The target is a glyoxalase/bleomycin resistance protein/dioxygenase from Stigmatella: MNHLALVACDVPGMERFYRDYFGFQPGHGPGFLIGDRGFLLSIEPVEVPPEIPAWLHHGFHLASRSELLALHERMRERGVAMVEPVKEQGATVVFFCRDPGGYLVEVRARASP

The starting antibody Fv, numbered sequentially along each chain, is: VH: QVQLQESGPGLVKPSETLSLTCTVSGFPVSGFNLHWVRQAPGKGLEWLGVIFWNGRTYYNTPFTSRLTISVDTSKNQFSLKLSSVTAADTAVYYCARFKSTYIDHWGQGTLVTVSS VL: EIVLTQSPDFQSVTPKEKVTITCRASQSLGMFLHWYQQKPDQSPKLLIKHKSKLASGIPSRFSGSGSGTDFTLTINSLEAEDAATYYCQQSHNLPWTFGQGTKLEIK

Predicted starting complex, target first:
Amino acid sequence: MNHLALVACDVPGMERFYRDYFGFQPGHGPGFLIGDRGFLLSIEPVEVPPEIPAWLHHGFHLASRSELLALHERMRERGVAMVEPVKEQGATVVFFCRDPGGYLVEVRARASP
Amino acid sequence: QVQLQESGPGLVKPSETLSLTCTVSGFPVSGFNLHWVRQAPGKGLEWLGVIFWNGRTYYNTPFTSRLTISVDTSKNQFSLKLSSVTAADTAVYYCARFKSTYIDHWGQGTLVTVSS
Amino acid sequence: EIVLTQSPDFQSVTPKEKVTITCRASQSLGMFLHWYQQKPDQSPKLLIKHKSKLASGIPSRFSGSGSGTDFTLTINSLEAEDAATYYCQQSHNLPWTFGQGTKLEIK
């Protein structure tokens, strides 16, 4: 998978979210972001928020448990909408949040050091 | 066509366990976030907790030690158990389906009275 | 926990009048504020989602607005069937919370 296209009412807010928390860089123009290994994220403007199934999500794998916990705390302090709290599940640690457009975002890492 | 229907005893004695079942039609319980909400007589709505599509649960702070929400996919049902009830638990209980961030369907509600 | 405070608690209103109900949050909600209508002896029903989007089948006399911590439900020309209690609800952070409710009665 090499790209994801989303729609949002607040394109600048979506851009800031992915830059601030997931290391995306500005792409070719407004609403375009470039992530690791050239992954493309496009955010197209709409007037009305989309309806999103409860289970539909995209996710990020972080290098470590400590990195995940640090990101979670920074998101919480900055008022990011939180859905499922941090939980250790076998060999992984995971939480779910929402971006400004209401999309469900999963964040995972290995639980052991 | 989506329907949720609560069922269970209307009367529960103090200190016992309140047990309710929500029977669902028009959608599978797997794949949705499923909630319980209650309303004491003459009072507002109180959110109790959720079972997420992936099986994780979250209970409102006052209920963390007493509340269990579970799913039975074979019967297309989900349930609530509230232990150690008192008169303060007398309420109409609603099951509800969330579409990501908002409740899109509510059950009809069932009154549970806690009385000796 | 996010506290939602509605105003007024109660209002007696005349048909055809414009009615405004407010919901104030203890912290910013983004778009995660929704409105429900509960008629006497009935279950709540979704009225408005994401601050301003009408739910399916809801008459256009209903509208929602607001941002940040301040949100408004408006009924532009009240009908007798709109006598109900109205609740705001946030889904920004767990636990989900409701406002205390605003009861509208017809004069």

All structures and effects on binding described here are computed predictions, not measurements.

What happens with heavy Arg56→Gln, given that this CDR-H2 arginine forms a salt bridge with target Glu84, hydrogen-bonds to the Pro85 backbone and lies against Lys87? Predicted binding is much weaker, and the antibody cannot be placed reliably. Neutral glutamine cannot form the salt bridge, which probably outweighs any relief from repulsion by target Lys87.

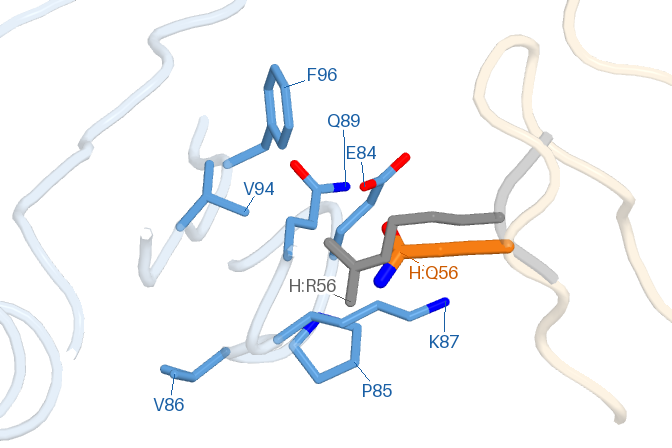
Heavy Arg56→Gln, with the old side chain gray, the new one orange, and target residues including Glu84, Pro85 and Lys87 blue. The close-ups each come from a single predicted structure, whose polar contacts are dashed; the text counts only contacts that most of the models share.

How does light Lys53→His fare, when the lysine rests on target Val48 and pairs with the charge of Glu51? Computed binding goes up, and this candidate becomes the parent sequence. Histidine gives up the salt bridge but lies against both target Val48 and Pro49, suggesting that a compact ring suits this nonpolar stretch of loop.

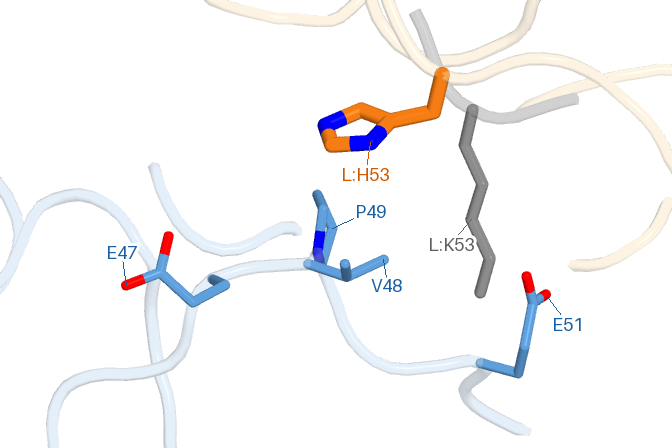
Light Lys53→His beside target Val48, Pro49 and Glu51.

Heavy Trp53 covers target Ala54, Trp55, His57 and Phe96 and hydrogen-bonds to the Ala54 backbone, so what does Trp53→Gln do? The predicted effect is strongly negative, leaving no dependable picture of the complex. Glutamine is probably too small and polar to replace a broad ring on this largely aromatic patch.

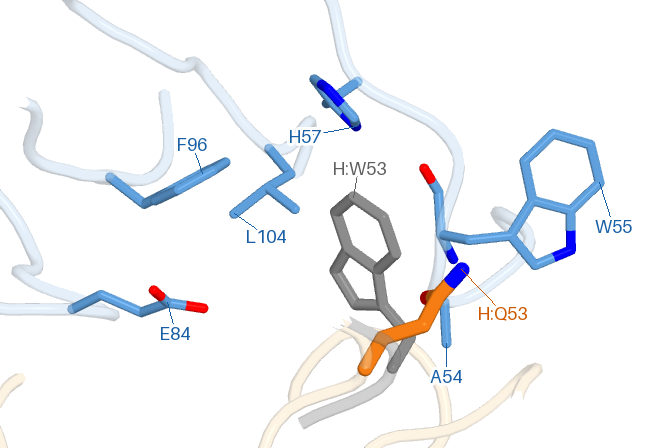
Heavy Trp53→Gln facing target Ala54, Trp55, His57 and Phe96.

What if light Met31→Gln and light His53→Tyr come together, where the methionine touches target Pro49 and Gly101 and the histidine touches target Val48 and Pro49? Predicted binding is weaker. Tyrosine keeps the histidine's partners, while glutamine trades the methionine's packing for a hydrogen bond to the target Pro100 backbone. Lost packing may be the cost, but neither change is tested alone.

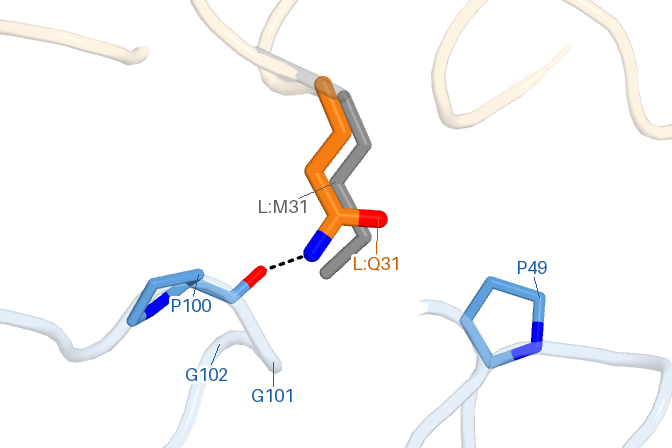
Light Met31→Gln near target Pro49, Pro100 and Gly101.

Heavy Ser100 hydrogen-bonds to target Arg98, and light Leu94 leans on target Val83; what follows from heavy Ser100→Met with light Leu94→Asn? Computed binding goes down sharply, and no trustworthy arrangement emerges. Methionine lacks serine's hydroxyl and asparagine offers less nonpolar surface than leucine, so either could be responsible.

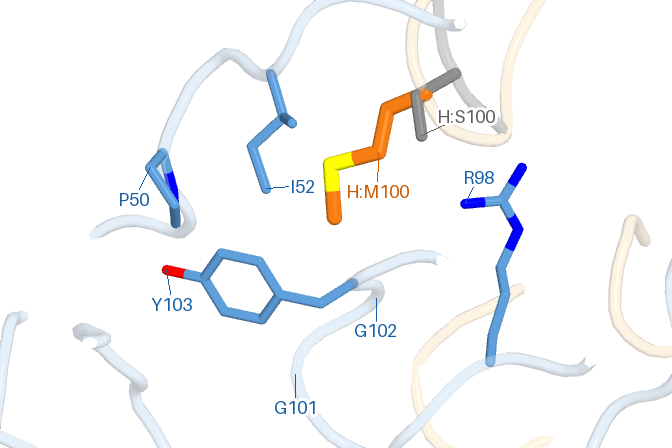
Heavy Ser100→Met with target Ile52, Arg98 and Gly102.

What about heavy Gly31→Trp with light Trp96→Gln, when the glycine only grazes target Ala54 and Trp55 and the tryptophan has no consistent target partner? Predicted binding is far weaker, with the antibody's placement uncertain. The old contacts do not explain this, though added bulk could crowd the interface, or removing light Trp96 could unsettle the antibody's loops.

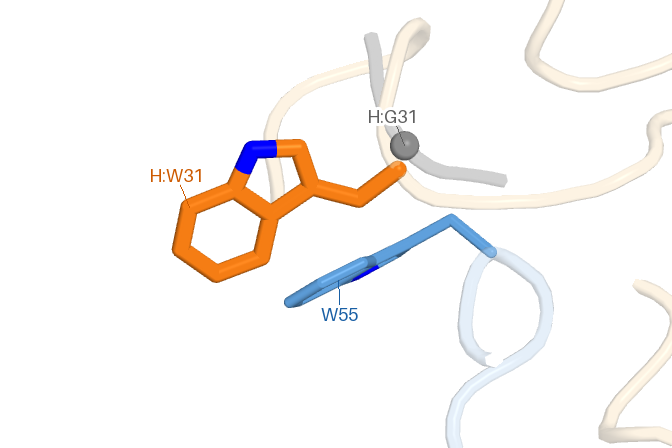
Heavy Gly31→Trp next to target Trp55.

Heavy Phe52 sits on target Val83 and Glu84, while light His92 touches target Ala81 and hydrogen-bonds to the Gly79 and Met82 backbones. How do heavy Phe52→His and light His92→Tyr perform together? The predicted effect is negative. Heavy His52 gains a hydrogen bond to target Glu84 but leaves Val83, and light Tyr92 keeps the bond to target Gly79 but loses the one to Met82. Heavy Arg56 also loses its bond to target Pro85, so the cost may be spread over several sites.

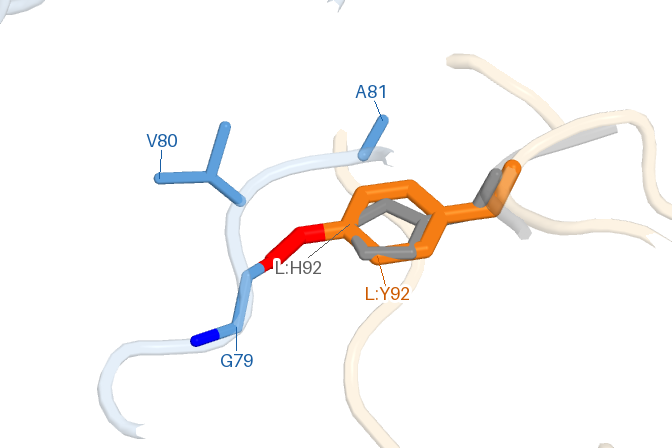
Light His92→Tyr alongside target Gly79, Val80 and Ala81.

What comes of pairing heavy Trp53→Val, on the patch around target Trp55, with light Phe32→Gln, which replaces a ring lying against target Ala81, Arg98 and Gly102? Computed binding drops steeply, and the complex has no reliable geometry. Losing two broad packing surfaces is the likely cause, though their shares cannot be separated.

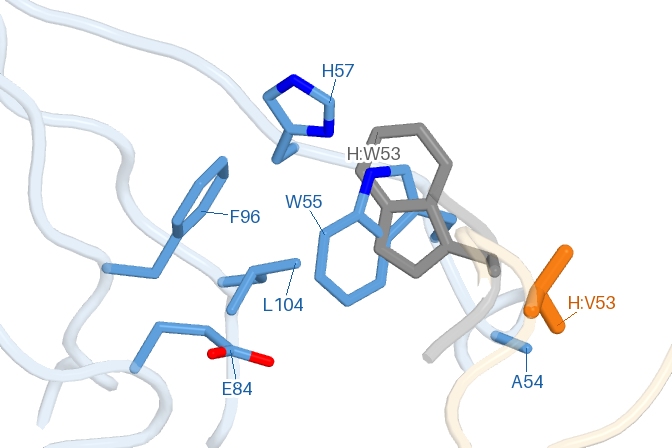
Heavy Trp53→Val opposite target Trp55, His57 and Phe96.

Light Asn93 hydrogen-bonds to the target Met82 backbone, so how does Asn93→Ile turn out? Predicted binding is about the same, and the parent sequence stays. Isoleucine merely brushes target Val80, Ala81 and Met82. The asparagine's bond apparently adds little, perhaps because water can satisfy the same groups.

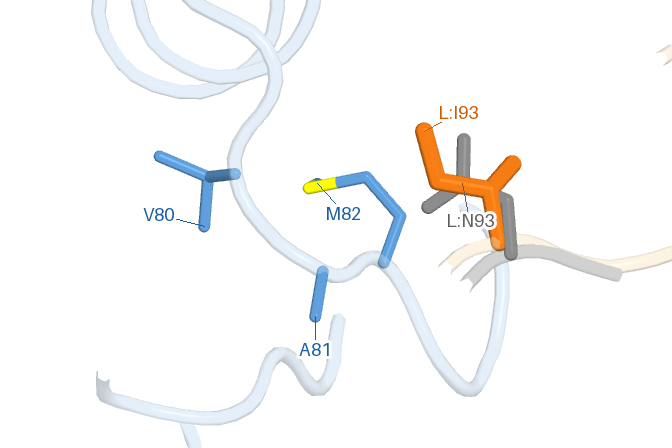
Light Asn93→Ile by target Val80, Ala81 and Met82.

What does light Met31→His do where methionine nestles against target Pro49 and Gly101? Computed binding goes down. Histidine only skims target Cys9, Asp10 and Pro100. Light Ser91 gains a backbone hydrogen bond to target Arg98, but light Phe32 leaves target Ala81 and light His92 loses its bond to target Met82. As with glutamine, a polar replacement seems to fit less well than flexible, nonpolar methionine.

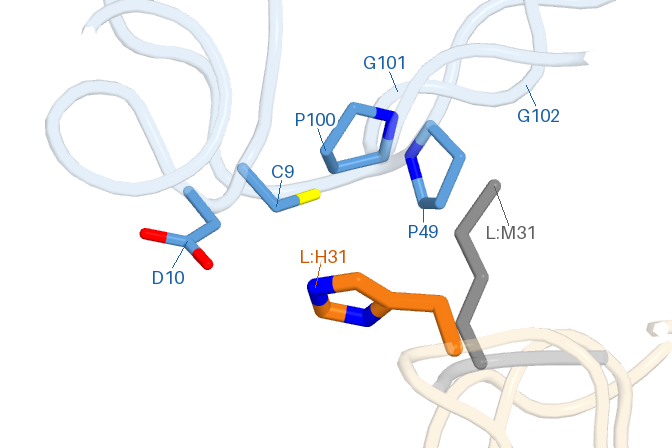
Light Met31→His among target Cys9, Asp10, Pro49, Pro100 and Gly101.

And light Leu94→Thr, at the leucine that rests on target Val83? Predicted binding is stronger, and the change joins the parent sequence. Threonine still touches target Val83, hydrogen-bonds to its backbone, and adds a backbone-to-backbone bond with target Met82. A short side chain with a hydroxyl probably lets CDR-L3 settle along this strand.

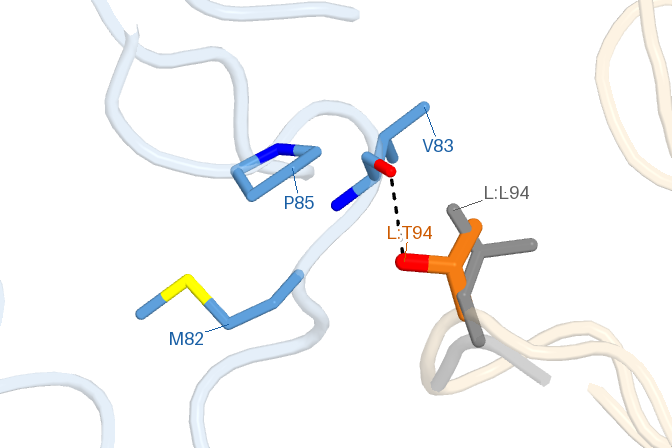
Light Leu94→Thr against target Met82, Val83 and Pro85.

How does heavy Phe52→Met affect things, given the ring's seat on target Val83 and Glu84? The predicted effect is large and negative. Methionine hardly reaches target Val83, and light Thr94 loses its hold on that residue too, although heavy Tyr58 gains contact with target Glu84. Considering the histidine variant as well, this site seems to prefer a nonpolar ring.

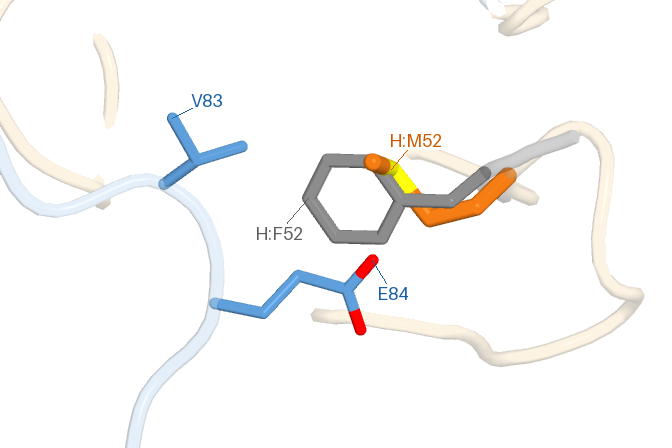
Heavy Phe52→Met over target Val83 and Glu84.

What results from light His92→Leu, where histidine touches target Ala81 and bonds to the Gly79 and Met82 backbones? Predicted binding is weaker. Leucine keeps the target Ala81 and Met82 contacts, but its side chain cannot hydrogen-bond to Gly79. Light Thr94 also lets go of target Val83, and both losses plausibly contribute.

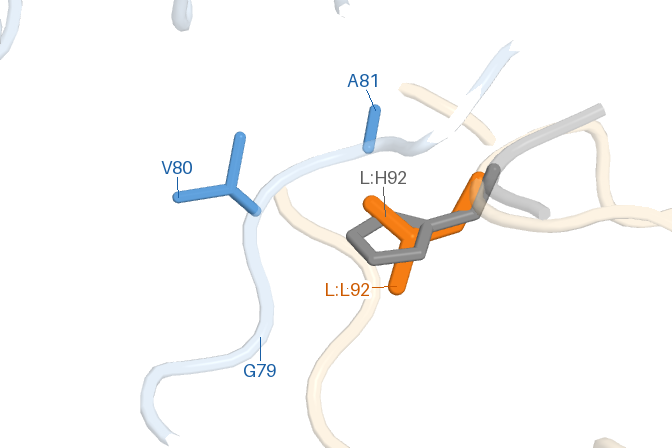
Light His92→Leu beside target Gly79, Val80 and Ala81.

Heavy Asn33 just brushes target Ala54, and heavy Asn54 hydrogen-bonds to target Glu84; what do Asn33→Asp and Asn54→Arg do together? Computed binding goes up, and both changes are carried forward. Heavy Asp33 remains a marginal contact, while heavy Arg54 forms a salt bridge with target Glu84, hydrogen-bonds to Gln89 and lies on Phe96. Arginine's reach and charge may suit this spot, but the gain belongs to the pair.

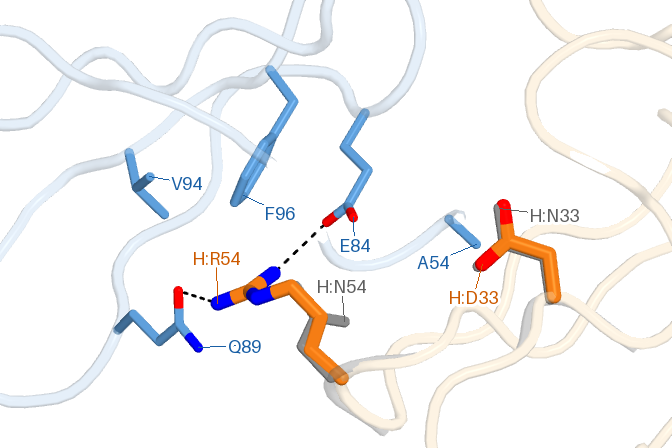
Heavy Asn54→Arg and Asn33→Asp with target Ala54, Glu84, Gln89 and Phe96.

With that arginine engaging target Glu84, Gln89 and Phe96, what is the effect of heavy Arg54→Asp? Predicted binding is much weaker. Aspartate finds no lasting partner, and heavy Trp53 and Arg56 lose their hydrogen bonds to the target backbone. Repulsion from target Glu84 probably displaces the loop.

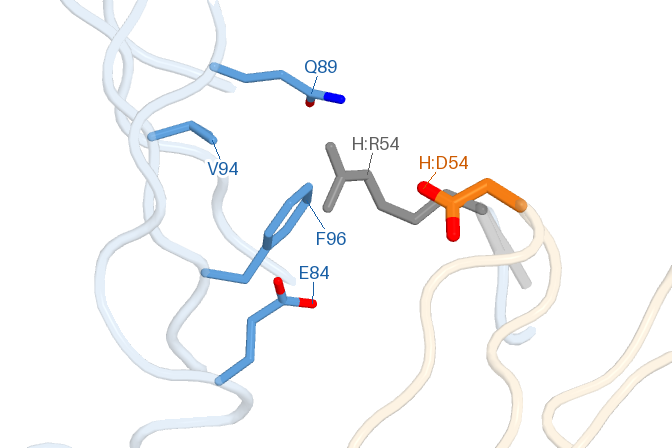
Heavy Arg54→Asp near target Glu84, Gln89 and Phe96.

What does heavy Phe98→Gln bring, at a CDR-H3 position with no consistent target contact? The predicted effect is positive, and the change is kept. Glutamine only grazes target Arg98, while heavy Tyr102 comes to rest on target Glu51. Meanwhile, heavy Lys99 loses its salt bridge to target Glu51, heavy Ser100 its backbone bond to target Arg98, and light Thr94 its packing on target Val83. These contacts do not clearly explain the gain, which may reflect a shift in loop shape.

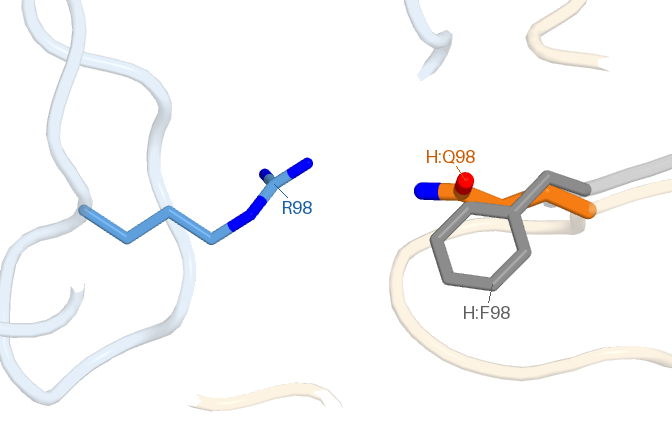
Heavy Phe98→Gln next to target Arg98.

This last candidate is the best overall, with much stronger predicted binding than the start. It carries heavy Asn33→Asp, Asn54→Arg and Phe98→Gln, plus light Lys53→His and Leu94→Thr: VH: QVQLQESGPGLVKPSETLSLTCTVSGFPVSGFDLHWVRQAPGKGLEWLGVIFWRGRTYYNTPFTSRLTISVDTSKNQFSLKLSSVTAADTAVYYCARQKSTYIDHWGQGTLVTVSS VL: EIVLTQSPDFQSVTPKEKVTITCRASQSLGMFLHWYQQKPDQSPKLLIKHKSHLASGIPSRFSGSGSGTDFTLTINSLEAEDAATYYCQQSHNTPWTFGQGTKLEIK

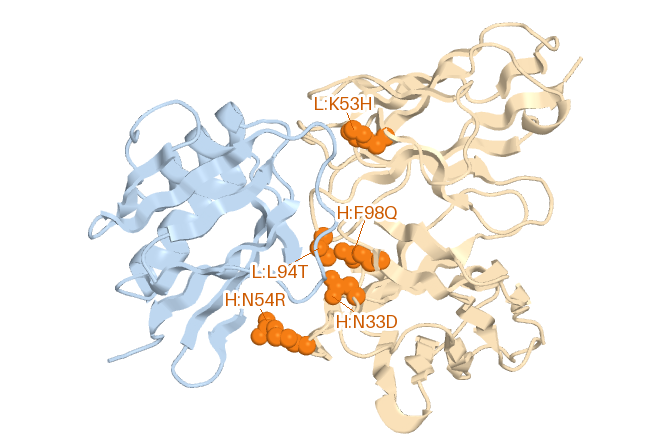
The whole final complex, with the target pale blue, the antibody pale orange and the changed side chains as orange spheres.

On the heavy chain, the predictions favor an aromatic, positively charged CDR-H2: Phe52 on target Val83 and Glu84, Trp53 on the patch around target Trp55, and Arg56 paired with target Glu84. Heavy Arg54 is favored together with Asp33, although in the final model it lacks its earlier contacts and sits near the like charge of target Arg108. At heavy position 98, glutamine is preferred to phenylalanine.

On the light chain, they favor Met31 and His53 packed around target Pro49, probably the Phe32 ring against target Arg98, and His92 and Thr94 hydrogen-bonding to the target backbone between Gly79 and Val83. Light position 93 tolerates isoleucine. The predictions argue against replacing heavy Phe52 or Trp53, neutralizing heavy Arg56, placing an acid at heavy position 54, or making light position 31 polar.